# Substitutions at a nanobody interface with a carboxymuconolactone decarboxylase family protein

The target was a carboxymuconolactone decarboxylase family protein from Bacteroidota.

Target sequence: MNNNSLQTFVDEAPEVQKAYAEFIKSLIADKGLDNKTKQLIYIGMKMIADDERAVKMHVLMAKNTGATRDEVKTTVLLGLSVIGMKAVSKYLPLVLESFDEN

Starting nanobody, numbered sequentially along the chain: QVQLVESGGGLVQAGGSLRLSCAASGRTSSINAMGWFRQAPGKERESVAAILFEFNDTHYADSVKGRFTISRDNSKNTVYLQMNSLKPEDTAVYYCAAGAGWEITEESKYQYWGQGTQVTVSS

Predicted starting complex, target first:
């Protein structure tokens, strides 16, 4: 991550950033899905948003919560019906490489 | 592949302050969380404070809330623990830890650990 963008948020809008962090804390704590499932869904959402860095980070998080290589692969493959070939031309190799790097 | 180096520990009188630092080096792009844990003699290691980089979300143990502040220097891959109003029961070895996950208070979810720095608070 470029460090300055998050620091700018903290510096320029500290009350909004604090409220945002508390909101995120609640989403992380929500019990509707276990953490592995949340991470797999986040991979899909961040791929749709075309956020490479977030996709790589959430692949590592998914792996740390017990997701298999096939589960991460399938998550990305579901993107074929949503964003087309970018799911496999860009994200499939990116995700599998990230998973394999540990 | 990530190395963590703590500094800033030492001996201090009750009521005093210390600032711990933890510098991360190596493959730091895989780090999404850093935290401080402590272990007093004869006790289990416990979470003290943690910060989740992705959202700048912080967490503190109840016993340190209002006295300790975790912060991050985004330009140096360094986190700090400012410890104010220190008490003898804060005496422990303090460990810096780094990981990728959202479970920032769970010891088992951290992949990288420093060697620890001793903090001793005398009455």
């Amino acid at each position: 991550m470029n460090n300055n963008s998050l620091q700018t948020f903290v510096d320029e809008a500290p009350e909004v950033q604090k409220a945002y962090a508390e909101f995120i804390k609640s989403l992380i704590a929500d019990k509707g899905l276990d953490n592995k499932t949340k991470q797999l869904i986040y991979i899909g959402m961040k791929m749709i948003a075309d956020d490479e860095r977030a996709v790589k980070m959430h692949v590592l998080m998914a792996k740390n919560t017990g997701a298999t290589r096939d589960e991460v692969k399938t998550t990305v493959l579901l993107g074929l019906s949503v964003i087309g070939m970018k799911a496999v031309s860009k994200y499939l190799p990116l995700v599998l490489e990230s998973f394999d790097e540990n | 592949q990530v190395q963590l180096v703590e500094s800033g520990g030492g001996l201090v009188q009750a009521g005093g302050s210390l600032r711990l630092s933890c510098a991360a080096s190596g493959r730091t792009s895989s780090i999404n969380a850093m935290g401080w844990f402590r272990q007093a003699p004869g006790k289990e290691r416990e979470s003290v404070a943690a910060i989740l980089f992705e959202f700048n979300d912080t967490h503190y143990a109840d016993s340190v809330k209002g006295r300790f502040t975790i912060s991050r220097d985004n330009s140096k891959n360094t986190v700090y623990l400012q410890m104010n109003s220190l008490k003898p029961e804060d005496t422990a070895v303090y460990y810096c830890a780094a990981g990728a996950g959202w479970e920032i208070t769970e010891e088992s979810k951290y992949q990288y650990w420093g060697q620890g720095t001793q903090v001793t608070v005398s009455s």

All structures and changes in binding were computed predictions, not laboratory measurements.

## The CDR3 loop

The W102T variant was predicted to bind the target far worse than the starting design, which served as the first reference. Trp102, in the binder's CDR3, had rested against target Ile28, Lys38, Gln39, Tyr42, His58 and Met61. With threonine in its place, the nanobody could not be positioned reliably on the target. A small, polar side chain probably could not fill the space occupied by the broad indole ring. Trp102 was retained.

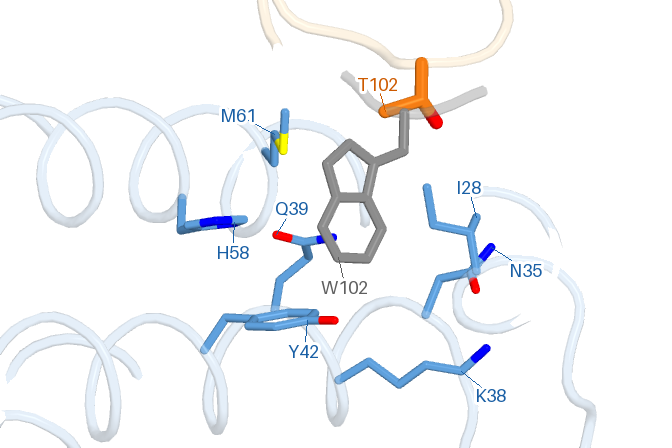
Close-up of W102T with target Ile28, Lys38, Gln39, Tyr42, His58 and Met61, showing the old side chain in gray, the new one in orange and target residues in blue. Here and below, any dashes link polar atoms that lie close in one sampled model; only those that persist from model to model count as bonds in the text.

Predicted binding was impaired in the E103P/E107P variant. Binder Glu103 had formed a hydrogen bond to target Asn35, which the proline only grazed, while position 107 made no lasting contact in either form. Binder Trp102 also lost its contact with target Tyr42, and binder Asp57 its salt bridge to target Lys25. Proline restricts the backbone, so the pair may have distorted CDR3 in addition to removing a polar contact. Neither substitution was kept.

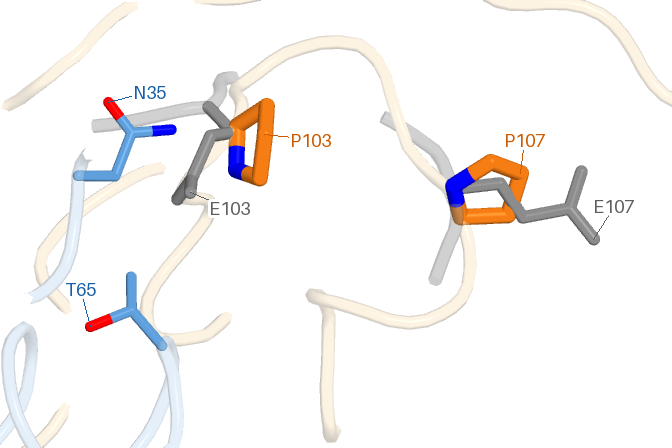
Close-up of E103P/E107P with target Asn35 and Thr65.

## The CDR1 and CDR2 loops

R27K/S29V was roughly binding-neutral in the prediction. In CDR1, Arg27 had formed a salt bridge with target Glu101, and Ser29 had brushed target Met57. Neither replacement held a steady contact, although binder Glu54 newly leaned on target Met57. Lysine thus preserved the charge without preserving the bridge, whose loss appeared either to cost little or to be offset. The reference was unchanged.

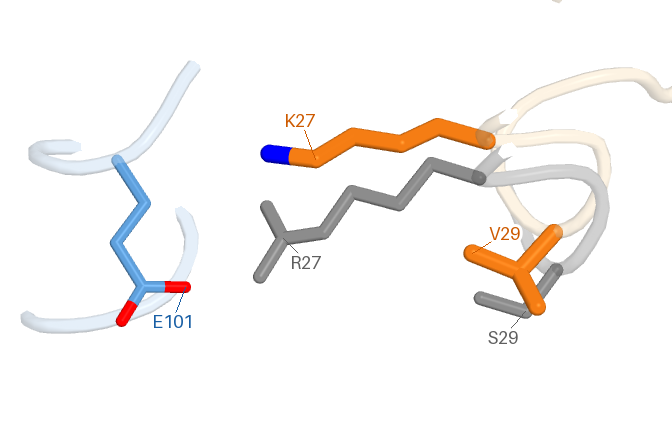
Close-up of R27K/S29V with target Glu101.

The N32I/E54R variant was modelled as a worse binder than the reference. Binder Ile32 lay against target Met57 and Met61, as the asparagine had. In CDR2, however, Glu54 had hydrogen-bonded to target His58, and the arginine instead brought a positive charge close to target Lys46. Binder Asn56 also lost contact with target Leu6 and Val10. Charge repulsion was a plausible cause, though the two substitutions were not tested separately, and both were dropped.

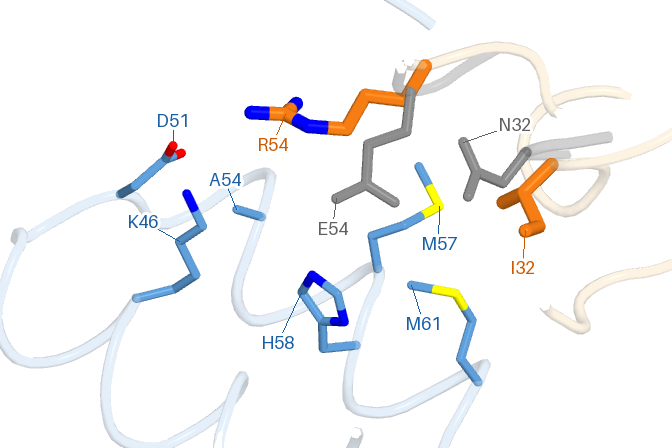
Close-up of N32I/E54R with target Lys46, Asp51, Ala54, Met57, His58 and Met61.

The F55Y variant was expected to bind about as well as the reference. Like the binder's original phenylalanine, Tyr55 made a backbone hydrogen bond to target Gln17 and sat against target Ile24, but it no longer engaged target Tyr20. Among several shifts elsewhere, the salt bridge between binder Asp57 and target Lys25 disappeared, suggesting that it was not essential. The added hydroxyl brought no evident benefit, and Phe55 stayed.

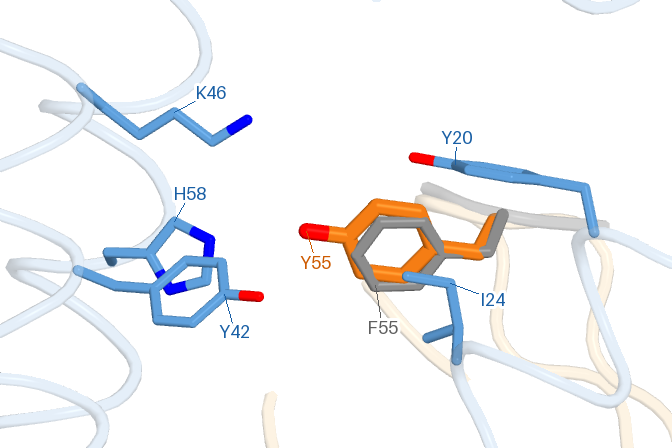
Close-up of F55Y with target Tyr20, Ile24, Tyr42, Lys46 and His58.

## CDR3 positions 100 to 102 and the neighbouring loops

Computed binding was severely impaired in the L52M/W102Y variant. Binder Leu52 had made only marginal contact with target Ile28, whereas Trp102 had been surrounded by target side chains. The variant gave no dependable binding geometry, so its contacts could not be assessed. If position 102 was responsible, as the W102T result suggested, a smaller aromatic ring with a hydroxyl was an inadequate substitute for indole. A contribution from L52M could not be excluded, and the pair was discarded.

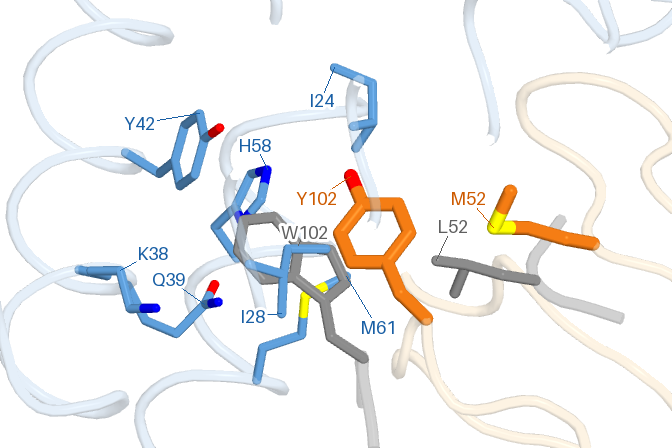
Close-up of L52M/W102Y with target Ile24, Ile28, Lys38, Gln39, Tyr42, His58 and Met61.

N56Q/W102I was a large predicted loss for binding. In CDR2, Asn56 had contacted target Leu6, Val10 and Gln17, with a hydrogen bond to the last. Again, no trustworthy arrangement of the complex emerged. Isoleucine is hydrophobic but lacks the reach and flat face of tryptophan, and although N56Q may have contributed, all three variants lacking Trp102 had fared similarly. The starting design remained the reference.

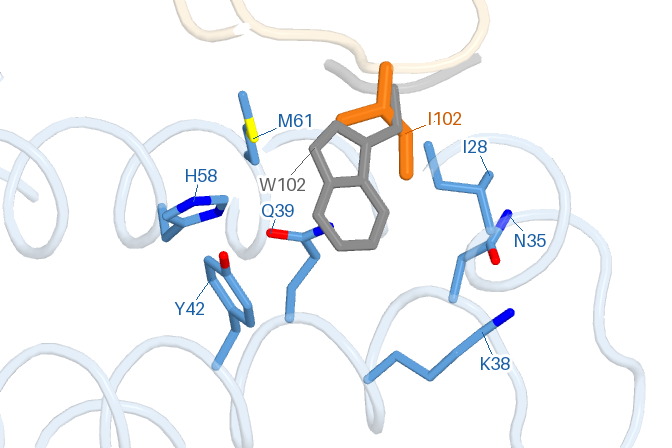
Close-up of W102I with target Ile28, Asn35, Lys38, Gln39, Tyr42, His58 and Met61.

The G101S variant was predicted to bind the target better. Binder Gly101 had only skimmed target Met61, and the serine made similarly light contact with Met61 and Asn64. The clearer changes lay elsewhere in CDR3, where the backbones of Ala100 and Lys109 gained hydrogen bonds to target Asn64, and Glu103 settled against target Asn35. Serine permits fewer backbone conformations than glycine and may have favored a loop shape suited to these contacts. This variant became the reference.

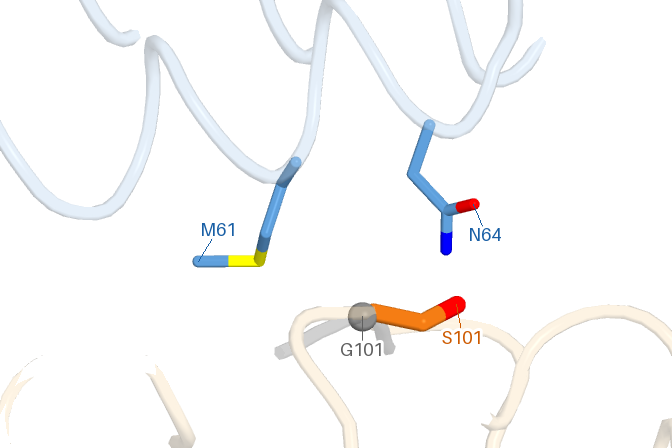
Close-up of G101S with target Met61 and Asn64.

The I31T/A100R variant was a poorer predicted binder than the new reference. Binder position 31 stayed at the fringe of target Met57. Arg100 lay along target Leu60 and Asn64 but lacked the backbone hydrogen bond to Asn64 that alanine had made, and the corresponding bond from binder Lys109 also vanished. So did the links from binder Arg27 to target Glu101 and from binder Arg72 to target Asn3. The bulky arginine may have displaced CDR3, although its effect was not isolated. Neither substitution was carried forward.

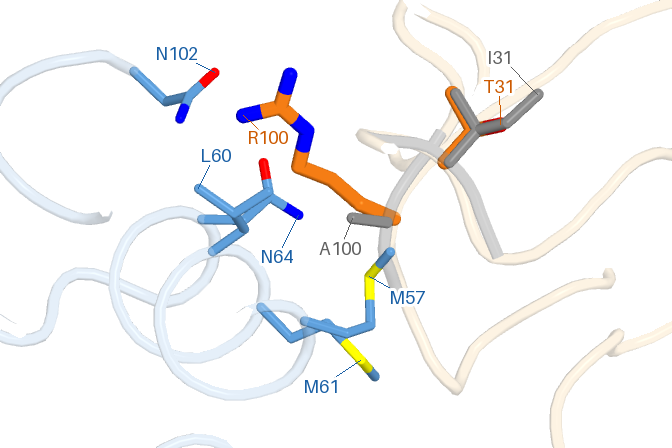
Close-up of I31T/A100R with target Met57, Leu60, Met61, Asn64 and Asn102.

## Binder positions 30 and 109

Modelled binding was improved in the S30R/K109R variant. Binder Ser30 had scarcely reached target Met57 and Leu60, whereas Arg30 lay against Leu60 and formed both a salt bridge with target Glu101 and a hydrogen bond to its backbone. In CDR3, Arg109 kept the backbone hydrogen bond to target Asn64, added a bond to that residue's own backbone and contacted target Thr65. Arginine combines a long aliphatic stem with a charged group rich in hydrogen-bond donors, which appeared to suit both sites. The gain could not be divided between the two substitutions, and both joined G101S in the reference.

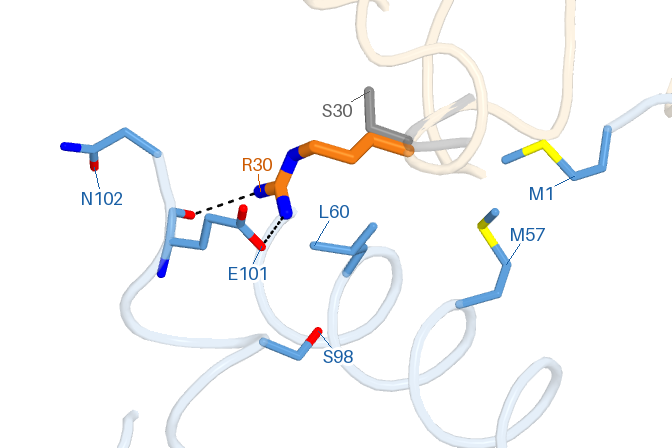
Close-up of S30R with target Met57, Leu60, Ser98, Glu101 and Asn102.

R30G/R109Q, at the same two positions, was a loss for predicted binding. Binder Gly30 had only glancing contact with target Met57 and Leu60, and binder Gln109 with target Asn64. Neither position 30 nor binder Arg27 now bridged to target Glu101. Contacts gained elsewhere, including a hydrogen bond from binder Glu54 to target His58, evidently did not compensate. The result supported the value of the arginines as a pair, and both were retained.

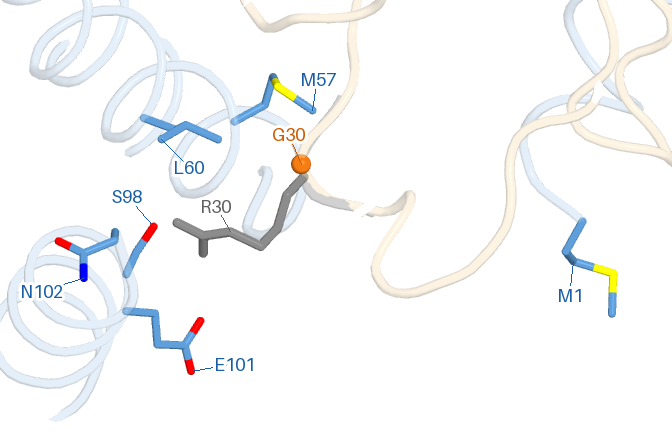
Close-up of R30G with target Met57, Leu60, Ser98, Glu101 and Asn102.

## Loops facing the target's N- and C-terminal regions

The F53T variant was computed to bind about equally well. Both phenylalanine and threonine at this CDR2 position made only slight contact with target Leu6, and binder His59 gained a contact with target Lys25. In contrast to Trp102, this aromatic residue had little hold on the target, which probably explained why it could be replaced. The reference kept Phe53.

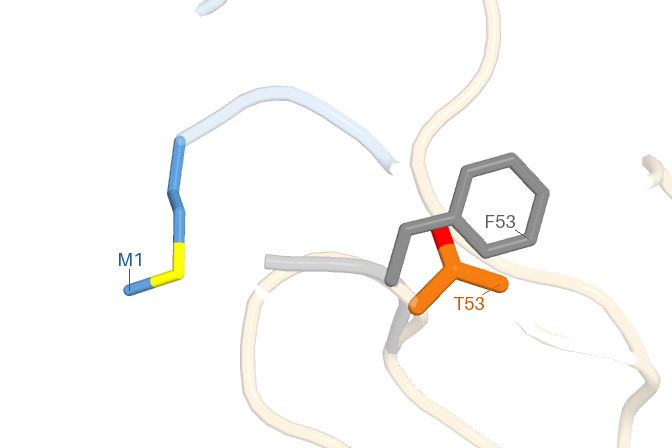
Close-up of F53T with target Met1.

Predicted binding was essentially unchanged in the T28L variant. Neither threonine nor leucine at this CDR1 position engaged the target consistently, so the added hydrophobic surface presumably had nothing to bury against. The substitution was not adopted.

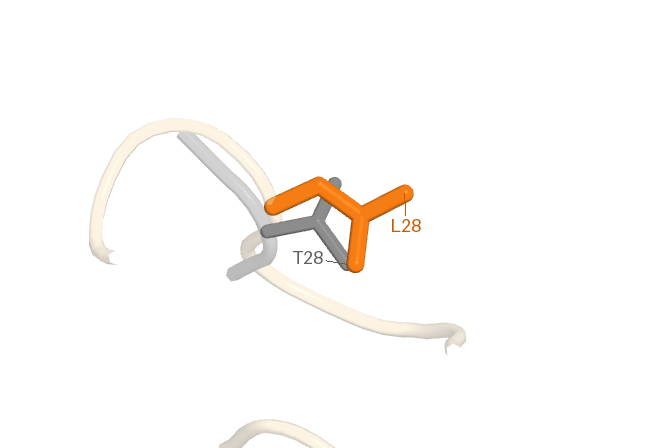
Close-up of T28L, with no target residue near enough to be drawn.

T28A/F55M was approximately neutral for modelled binding. Binder position 28 again had no stable partner. Met55 preserved the backbone hydrogen bond to target Gln17 and the contact with Tyr20, and exchanged target Ile24 for Met1, Leu6, Phe9 and Ala21. The flexible side chain thus reached more residues without improving the outcome. Together with F55Y, this suggested that the site accepted several large, mostly nonpolar side chains. The reference stayed as it was.

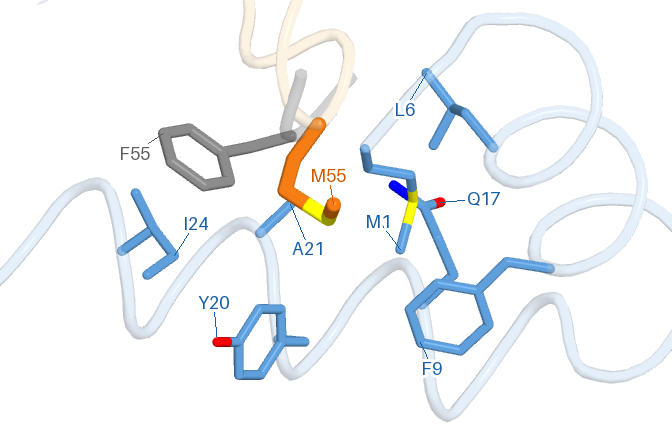
Close-up of F55M with target Met1, Leu6, Phe9, Gln17, Tyr20, Ala21 and Ile24.

The S29Y/D57L variant was a better predicted binder than the reference. Where binder Ser29 had just brushed target Met57, tyrosine reached target Glu101, lying against it and forming a hydrogen bond, while binder Arg27 gave up some contact with that residue. In CDR2, Leu57 could not form the aspartate's salt bridge but remained against target Lys25 and added Ile24. Leucine plausibly suited the nonpolar surface formed by that isoleucine and the lysine's aliphatic stem. Either substitution or both could have produced the gain, and the variant became the reference.

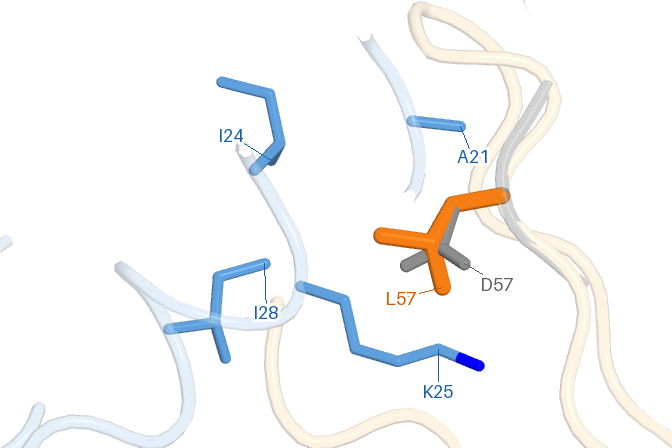
Close-up of D57L with target Ala21, Ile24, Lys25 and Ile28.

The R30V/S101E variant was predicted to bind far worse. Binder Val30 still contacted target Leu60 but lost the salt bridge and hydrogen bond to target Glu101. The binder's new glutamate at position 101 hydrogen-bonded to target Asn64, yet in CDR2 both Phe55 and Asn56 lost their hydrogen bonds to target Gln17. Removal of Arg30 probably contributed, and the larger, charged residue in CDR3 may have shifted the nanobody, but the contacts did not establish why the loss was so large. Both substitutions were rejected.

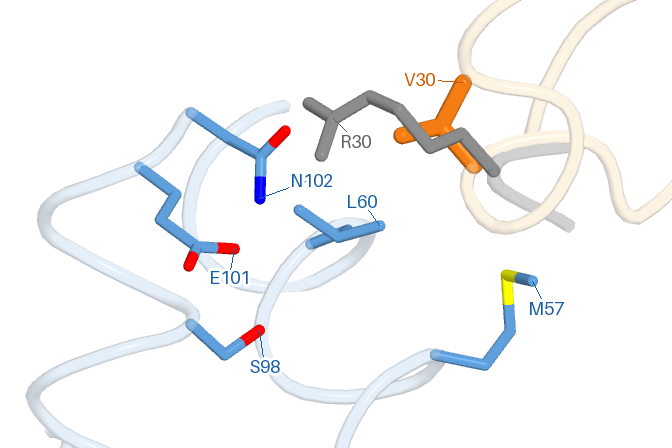
Close-up of R30V with target Met57, Leu60, Ser98, Glu101 and Asn102.

## The whole interface

The best design overall carried S29Y/S30R/D57L/G101S/K109R. Its interface was modelled with confidence, and its predicted binding was far better than that of the starting nanobody.

Final sequence: QVQLVESGGGLVQAGGSLRLSCAASGRTYRINAMGWFRQAPGKERESVAAILFEFNLTHYADSVKGRFTISRDNSKNTVYLQMNSLKPEDTAVYYCAAGASWEITEESRYQYWGQGTQVTVSS

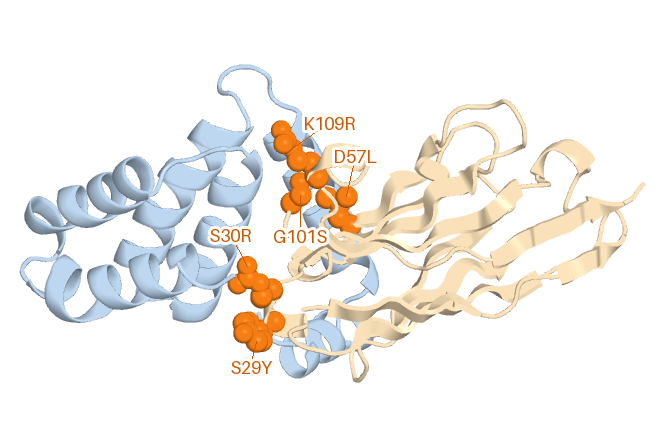
The whole final complex, with the target in pale blue, the binder in pale orange and the side chains that differ from the start as orange spheres.

The predictions most clearly favored tryptophan at binder position 102, in the site lined by target Ile28, Lys38, Gln39, Tyr42, His58 and Met61. Around it, they favored small residues, Ala100 and Ser101, with the CDR3 backbone hydrogen-bonded to target Asn64 and binder Glu103 to target Asn35. On the evidence of paired substitutions, they also preferred long hydrogen-bonding side chains, namely Tyr29 and Arg30 facing target Glu101 and Arg109 facing target Asn64, and a nonpolar Leu57 beside target Ile24 and Lys25. Binder positions 55 and 56 supplied hydrogen bonds to target Gln17, with phenylalanine, tyrosine or methionine tolerated at 55, while the changes tried at 28 and 53 mattered little.

The predictions argued most strongly against replacing Trp102. With less certainty about the individual substitutions, they also disfavored prolines at binder positions 103 and 107, a positive charge at 54 near target Lys46, large charged residues at 100 or 101, and shorter side chains in place of the arginines at 30 and 109.